# Redesigning a Minibinder for an FecR Domain-Containing Protein

The target is an FecR protein domain-containing protein from Spirochaetales.

Target sequence: MHIFKRFAVLSFVGTALSVFAFSAQNQVGVIQEIMGTVTVTRNGQVLSKIDLGDPIENYDLIKTGADGGMVIGLTSETGMRGTLIVKPKSVFTVKTQVVSGSPKTEADVLGGSIGVKVKKISGDPSLNVKTGSTVMGVRGTEFVVIISVNNGLLVTCNEGKVACTGDEGDELYAVPGQVVVRSAGERLKNIPVAVSSLEDFQNRWYTEEISAFKASAVKALDQYARAYFRYRDDFRQVSDELARDLNFLQWKKEFRDGVAPASSKDIQVMKQKAALVKKLMAVRQVLFFFERIYYRLDEIQSYVPATALKSKLYNGQTVQDFMRLVASEKSELERRAAEYRLALRLYAQRNDGKEPVSIGDNEDSFFDDTESFFKE

Starting binder sequence: MERGKFVLEVADEPGSLSEDEMLDILDEALQILYMNDAEVDRVDVDVENGIITIELERPPTEDDE

Structure prediction before any mutation:
């Protein structure tokens, strides 16, 4: 009796270990501290309950309210040792994927601020923090990243060295005694700030950014409205195309029904992945810009001066009408973004933990010279 | 039957690539084809001879110059 159960368990454990291994590869961290208002969106849905000791998984979206905060202890699967600190008024996502046999973790700050405290890690780099087009590579550091209401960037460093790379390839370092700042549309620059003064500097800098927004609010909101409507319409279009894809519909059904994904070596899976890549990349491209605009706009609404509310924007709406429209579309647009993150998760489950890449961007590409691979 | 067809001779010697290695090559090939709007109908993987055969969805004959 016991021996037969062990054989069945070993056979079932073999299958369960495969499923468990996929689940373990999806975990990025563990909640070590949680306070105030915090939401986690996973697999297209806001989690009803989050507690100390719960996992943080790839593609989780974490939002903190004004009273909210979370400390995430990174798991060994990330190749790192340390914590991510999600500060109040922040929107944050994190994922780990294997690149050339090494785990690479990407922390994406969509709004607000995070603290990072990591210790000696292997690989170079093993953690990247992104704030739109600016990327921060880290090795054995303690630092804070803050996005302002004006799309300003502040990076402060308590210990170690943070390499900050802008979208034009400009690179500066945040180190103890030297912060990195950027105003929107400008290059990165260093400012000397003593380590003992960093917290006060962060608070003053953020407050000054709010004041600067208030001083030019109508002009800023006009620019936000132009970008919002353009990218929102594009986002709706590309997310609808993804949502209607028969392969994605099948994958969602399998996920809901608890059906384990077939092997990444299954030819039908390969065809399904290939058919979805363009749609996933189309959403990724648009959402990269739209989400940054959306969350910043969501935050700045509370800072709009009363004197600006009746001012008209480029399309004839008042500022007040525009802000009301944005608020009314929140549930729909966030649902679409969550669905896209579910699609990425389902794709990665069938692609050895990797996201889709641009044509010719595969690191171990056999087809670097495509003429040698095809006969017509 | 005028379907586009690709025959990929991917192994230097018969049997020099494992099935897994052959399937990795196929996976990359399919991504490239679909990114270039070439949908695939059938695939055959001959591990012993190191050959991958890919048959495309039939293109319009009017477009074939």
């Amino acid at each position: 009796m016991h021996i037969f159960k062990r054989f069945a368990v070993l056979s079932f454990v073999g299958t369960a270990l495969s499923v468990f291994a996929f689940s373990a590869q999806n975990q990025v961290g563990v909640i070590q501290e949680i306070m105030g208002t915090v939401t986690v969106t996973r697999n297209g849905q806001v989690l009803s309950k989050i507690d100390l000791g719960d996992p943080i998984e790839n593609y989780d979206l974490i939002k903190t309210g004004a009273d909210g905060g979370m400390v995430i202890g990174l798991t060994s699967e990330t190749g790192m040792r340390g914590t991510l600190i999600v500060k109040p008024k922040s929107v944050f996502t994190v994922k780990t994927q294997v690149v050339s046999g090494s785990p690479k973790t990407e922390a994406d700050v969509l709004g607000g601020s995070i603290g990072v405290k990591v210790k000696k890690i292997s690989g170079d780099p093993s953690l990247n923090v992104k704030t739109g087009s600016t990327v921060m590579g880290v090795r054995g550091t303690e630092f804070v990243v803050i996005i302002s209401v004006n799309n300003g960037l502040l990076v402060t460093c308590n210990e170690g060295k943070v390499a900050c790379t802008g979208d034009e390839g400009d690179e500066l370092y945040a180190v103890p005694g030297q912060v990195v700042v950027r105003s929107a549309g400008e290059r990165l620059k260093n400012i000397p700030v003593a380590v003992s003064s960093l917290e006060d500097f962060q608070n003053r800098w953020y407050t000054e950014e709010i004041s600067a927004f208030k001083a030019s609010a109508v002009k800023a909101l006009d620019q936000y409205a132009r970008a919002y409507f353009r990218y929102r319409d594009d986002f709706r279009q590309v997310s609808d195309e993804l949502a209607r894809d028969l392969n994605f519909l099948q994958w969602k059904k399998e996920f809901r029904d608890g059906v384990a994904p077939a092997s990444s070596k299954d030819i039908q899976v390969m065809k399904q992945k290939a058919a979805l890549v363009k749609k996933l990349m189309a959403v990724r491209q648009v959402l990269f810009f739209f989400e940054r605009i959306y969350y910043r706009l969501d935050e700045i609404q509370s800072y709009v001066p009363a004197t600006a509310l009746k001012s008209k924007l480029y399309n004839g709406q008042t500022v007040q009408d525009f802000m009301r429209l944005v608020a009314s579309e929140k549930s729909e647009l966030e649902r679409r973004a969550a669905e896209y993150r579910l699609a990425l998760r389902l794709y990665a489950q069938r692609n050895d933990g990797k996201e889709p890449v641009s044509i010719g961007d595969n690191e171990d590409s056999f087809f670097d010279d495509t003429e040698s691979f095809f006969k017509e | 039957m005028e379907r586009g067809k690709f025959v990929l001779e991917v192994a230097d010697e018969p049997g020099s690539l494992s099935e897994d290695e052959m399937l990795d090559i196929l996976d990359e090939a399919l991504q490239i084809l679909y990114m270039n709007d070439a949908e695939v109908d059938r695939v055959d993987v001959d591990v012993e001879n190191g050959i991958i055969t890919i048959e495309l969805e039939r293109p319009p004959t009017e477009d074939d110059e």

The structures and the changes in binding described here are a computational model's predictions; none of them has been observed in an experiment.

## Step 1: D to E at position 27

Position 27 lies on the binder's helix 1. In the starting design, D27 packs against the target's M270 and forms a salt bridge with the target's K273. The substitution keeps the negative charge and lengthens the side chain by one carbon.

The predicted effect is positive, and E27 enters the working design. E27 keeps both of D27's partners. Elsewhere, the binder's L30 and V40 now pack on the target's K271, while the backbone hydrogen bond from the binder's M35 to K278 is lost. A likely reason for the gain is that the longer acid suits the pairing with K273 better.

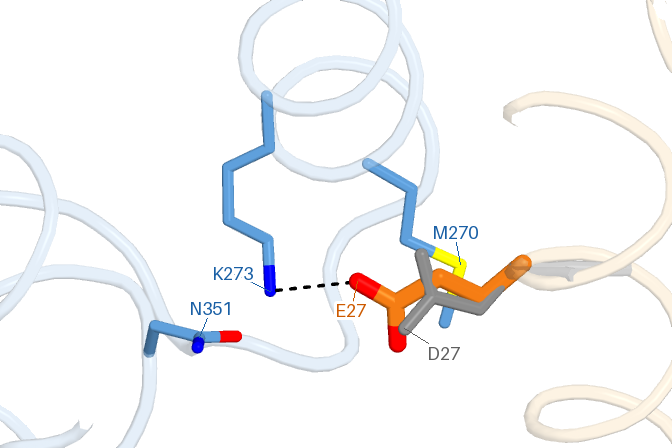
D to E at position 27, with the old binder laid onto the new pose, near target residues M270, K273 and N351; the old side chain is gray, the new one orange and the target's residues blue. Each close-up shows one of several predicted models, with close polar atoms joined by dashes; some don't hold up in repeat predictions, and the text doesn't count them.

## Step 2: I to L at position 51 and T to L at position 53

Both residues sit on the binder's strand 3, and neither I51 nor T53 has a steady contact with the target. One substitution swaps two greasy side chains of equal size; the other replaces a small polar side chain with a larger greasy one.

Predicted binding is unchanged, so the working design keeps I51 and T53. The modelled pose shifts, but neither leucine gains a steady target contact. Added greasiness probably counts for little where it doesn't meet the target.

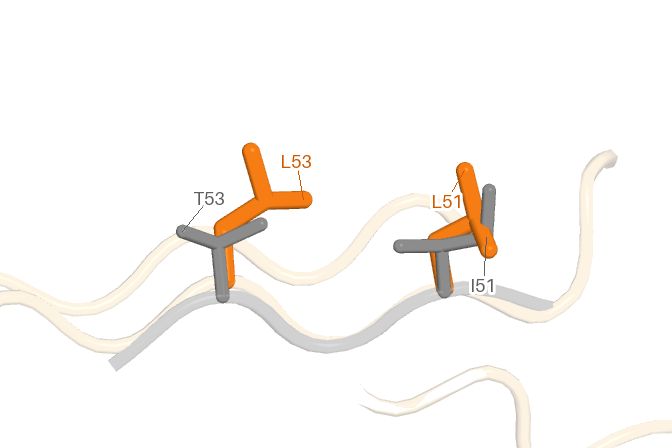
I to L at position 51 and T to L at position 53, with the old binder laid onto the new pose; no target residue is close enough to be drawn.

## Step 3: D to R at position 46

D46 is on the binder's strand 2 and makes no steady contact with the target. The substitution reverses its charge from negative to positive.

Predicted binding is reduced, and D46 stays. R46 touches nothing on the target either, yet the pose shifts. Backbone hydrogen bonds from the binder's V40 and D41 to the target's K271 disappear, as does V40's packing on K271. In partial exchange, V43 gains a backbone hydrogen bond to K271 and V45 packs on I267. The target's side of this interface is rich in lysine, so a positive charge on the binder may be unwelcome even without direct contact.

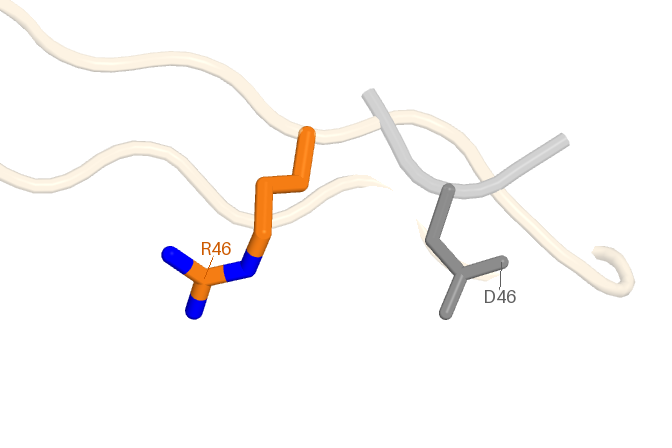
D to R at position 46, with the old binder laid onto the new pose; no target residue is close enough to be drawn.

## Step 4: E to M at position 48

E48 lies in a binder loop, with no steady target contact. Methionine is similar in length but uncharged and greasy.

The substitution leaves predicted binding unchanged, and the working design retains E48. M48 also lacks a steady contact, which fits a position where the side chain has little direct say in binding.

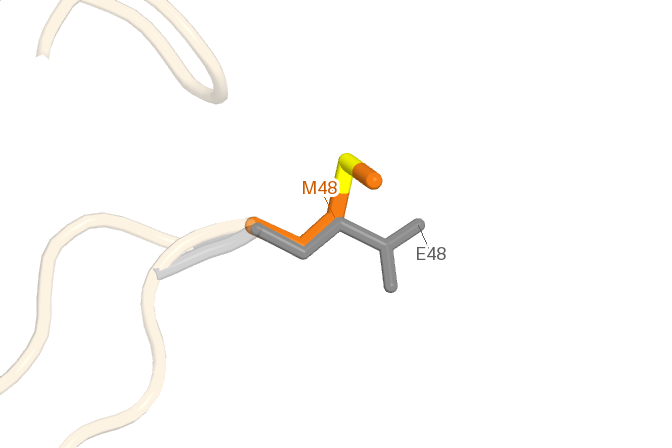
E to M at position 48, with the old binder laid onto the new pose; no target residue is close enough to be drawn.

## Step 5: Q to H at position 31 and M to F at position 35

These two residues share the binder's helix 1. Q31 packs on the target's A274, and M35 packs on K278. Both substitutions bring in a ring: a polar one at 31 and a greasy one at 35.

Taken together, they leave predicted binding unchanged, so Q31 and M35 remain. H31 still packs on A274. F35 now packs on the target's I359, and its backbone hydrogen-bonds to K278, within a shifted pose. The new contacts look favorable, but they bring no predicted gain, and the pair can't show whether one substitution offsets the other.

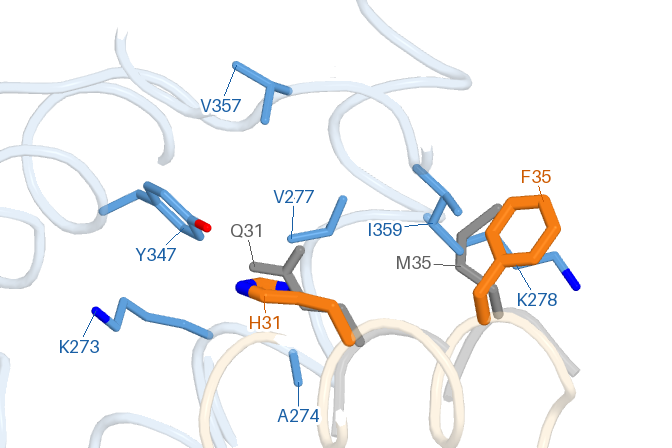
Q to H at position 31 and M to F at position 35, near target residues K273, A274, V277, K278, Y347, V357 and I359.

## Step 6: L to Y at position 26 and R to W at position 42

L26, on the binder's helix 1, packs on the target's I267 and M270. R42, on strand 2, has no steady target contact. Each substitution introduces a larger aromatic side chain.

The predicted effect is strongly negative, and the working design keeps L26 and R42. The model no longer settles on a reliable placement for the binder, so there are no new contacts to interpret. Extra bulk may be hard to fit at one or both positions, but the paired result can't say which.

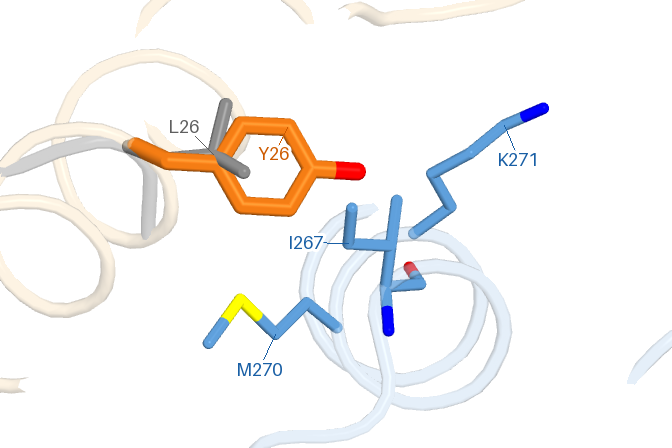
L to Y at position 26, with the variant laid onto the earlier design's pose, near target residues I267, M270 and K271.

## Step 7: L to Y at position 23 and E to Y at position 28

Both positions are on the binder's helix 1. L23 packs on the target's K265 and M270. E28 has no steady contact in the current working pose, although in the starting design it hydrogen-bonds to the target's S365. The substitutions place a tyrosine at each position, removing a negative charge at 28.

Predicted binding is reduced, and neither tyrosine is carried forward. Y23 keeps L23's partners, and Y28 packs on the target's I359. However, the pose shifts, and two contacts are lost: the binder's L26 with I267, and M35 with K278. The new tyrosine contact perhaps costs more in neighboring packing than it returns, though the two substitutions can't be separated.

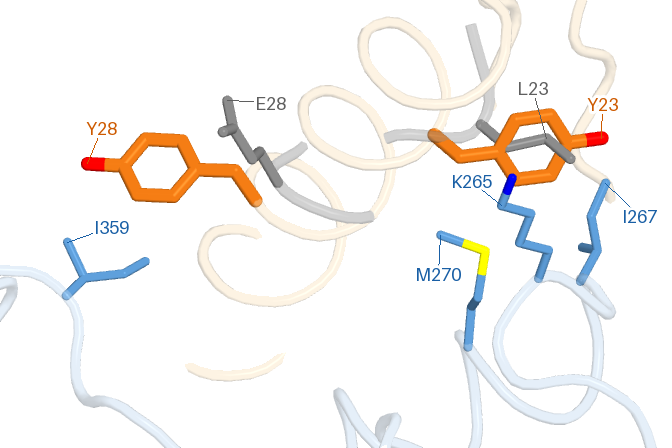
L to Y at position 23 and E to Y at position 28, near target residues K265, I267, M270 and I359.

## Step 8: E to D at position 9 and D to W at position 46

E9 sits on the binder's strand 1 and D46 on strand 2; neither has a steady target contact. The first substitution shortens an acid. The second replaces an acid with a large, uncharged aromatic.

Predicted binding is greatly reduced, and E9 and D46 both stay. Again the model finds no dependable placement, so contacts can't explain the loss. The change at 46 is much the more drastic in size and charge, which makes it the likelier source, but this pair doesn't prove it.

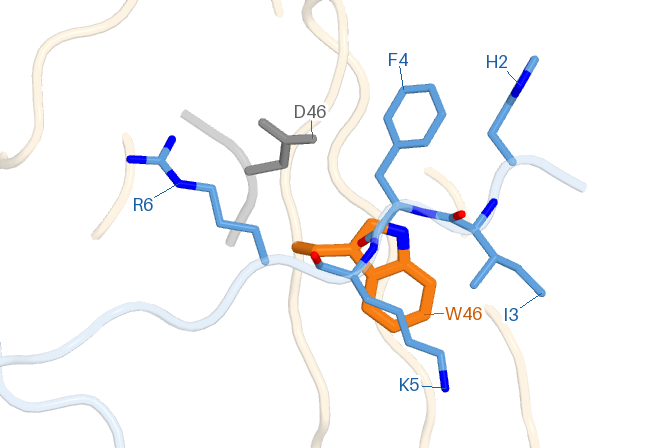
D to W at position 46, with the variant laid onto the earlier design's pose, near target residues H2, I3, F4, K5 and R6.

## Step 9: D to Y at position 46

Here position 46 changes alone. D46, still without a steady target contact, gives way to a larger, uncharged aromatic.

The predicted effect is negative, and D46 is kept. Y46 gains no steady contact, while the binder's V40 loses its packing on the target's K271. Loss of the negative charge is a possible reason, since it is common to the arginine, tryptophan and tyrosine variants.

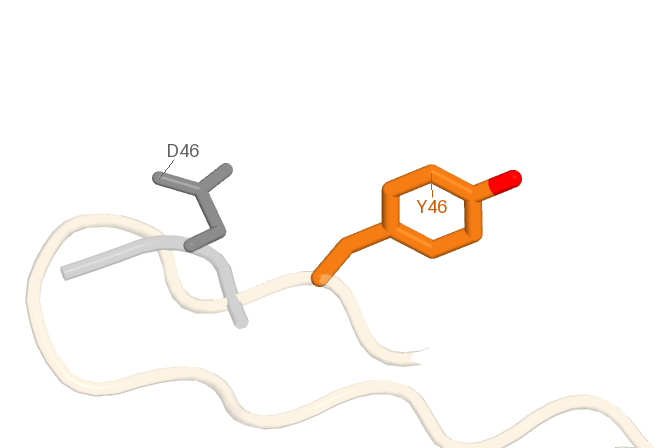
D to Y at position 46, with the old binder laid onto the new pose; no target residue is close enough to be drawn.

## Step 10: L to A at position 26

L26 packs on the target's I267 and M270 from the binder's helix 1. Alanine is also nonpolar but much smaller, so this substitution trims the side chain.

Predicted binding is improved, and A26 joins E27 in the working design. A26 retains only a marginal contact with M270, and the binder's L23 stops packing on M270 as well. The contacts therefore don't explain the gain: on paper, the interface has lost packing.

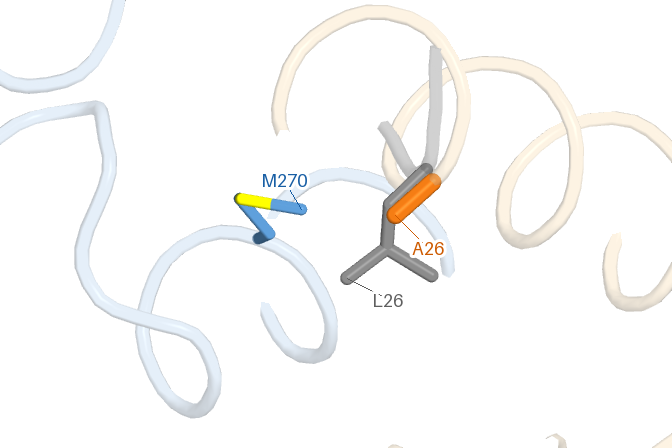
L to A at position 26, with the old binder laid onto the new pose, near target residue M270.

## Step 11: L to D at position 23 and E to L at position 27

On helix 1, the binder's L23 now packs on the target's K265, while E27 packs on M270 and forms the salt bridge with K273. The substitutions put an acid where there was a greasy residue, and a greasy residue where there was an acid.

The predicted effect is strongly negative; L23 and E27 are retained. No trustworthy pose emerges. L27 can't form a salt bridge with K273, and D23 gives up a greasy side chain. Either loss could plausibly contribute, but their shares are unknown.

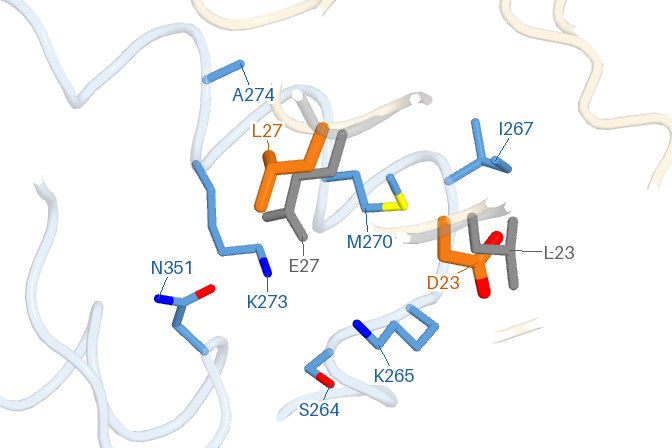
L to D at position 23 and E to L at position 27, near target residues S264, K265, I267, M270, K273, A274 and N351.

## Step 12: M to Y at position 35 and E to D at position 55

M35, near the end of the binder's helix 1, packs on the target's K278 and I359. E55 is on strand 3, without a steady target contact. The first substitution brings in an aromatic ring with a polar hydroxyl; the second shortens an acid and keeps its charge.

Predicted binding is improved, and Y35 and D55 both enter the working design. Y35 packs on I359, and its backbone hydrogen-bonds to K278, while D55 still touches nothing steadily. Tyrosine's mix of greasy ring and polar group may suit a site beside both isoleucine and lysine. Still, F35 made the same contacts in step 5 without a predicted gain, and D55 came along here, so the credit remains open.

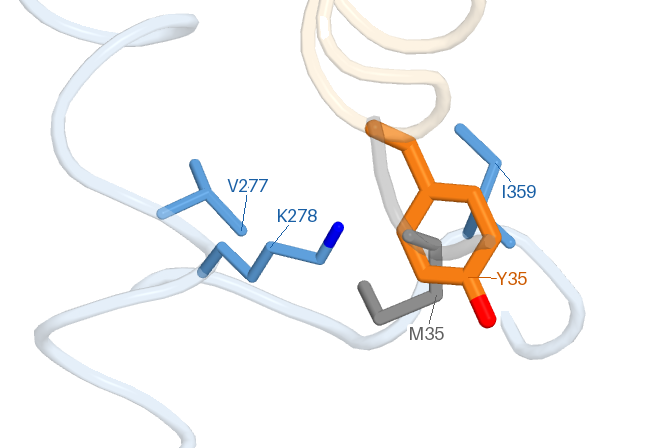
M to Y at position 35, near target residues V277, K278 and I359.

## Step 13: F to M at position 6

F6, on the binder's strand 1, packs on the target's F373 and F374. The substitution exchanges an aromatic ring for a flexible, greasy chain.

Predicted binding is unchanged, and F6 stays. M6 still packs on F373 but loses F374, and the pose shifts. A greasy side chain of fair size is probably sufficient here, with or without a ring.

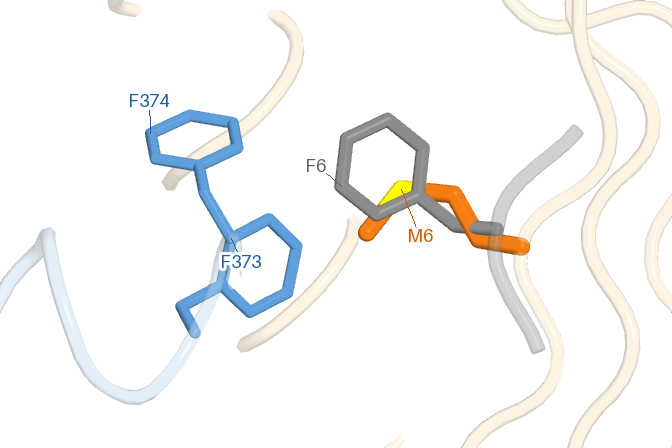
F to M at position 6, near target residues F373 and F374.

## The resulting design

The best design overall is the one reached at step 12, carrying E27, A26, Y35 and D55. Its predicted improvement over the starting design is large, and its modelled interface is confident.

Final binder sequence: MERGKFVLEVADEPGSLSEDEMLDIAEEALQILYYNDAEVDRVDVDVENGIITIDLERPPTEDDE

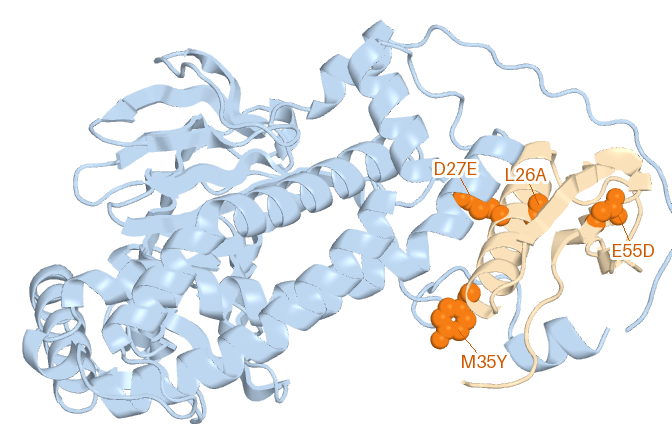
The whole final complex, with the target in pale blue, the binder in pale orange and the side chains that differ from the start as orange spheres.

## What this target wants from a binder

The predictions favor a binder helix that offers the target both greasy and acidic side chains. The target's F366, F367, F373 and F374 form a greasy patch, met in the final model by the binder's F6, L8, V10, I25, A29, I32 and L33. Only position 6 was tested among these, and methionine served about as well as phenylalanine. Keeping the others greasy is a sensible inference from their contacts.

The target's lysines call for acids. D24 pairs with K265, E27 with K273 and D37 with K278. At 27, the longer acid is favored over the shorter one; leucine there coincided with a large predicted loss, although L23 changed too. At 23, leucine remains the safest choice, since tyrosine and aspartate both appeared in losing pairs. E28 is also worth keeping: in the final model it hydrogen-bonds to S365 and to the backbone of F366 and F367.

Position 26 favors small alanine over leucine, a reminder that more packing doesn't always mean better predicted binding. Position 35 accepts tyrosine, with its benefit not fully isolated. Position 46 favors aspartate even though it touches nothing: arginine and tyrosine each reduced predicted binding alone, and tryptophan did so in a pair. The predictions therefore advise against dropping that acid, and against assuming that a residue without contacts is free to change.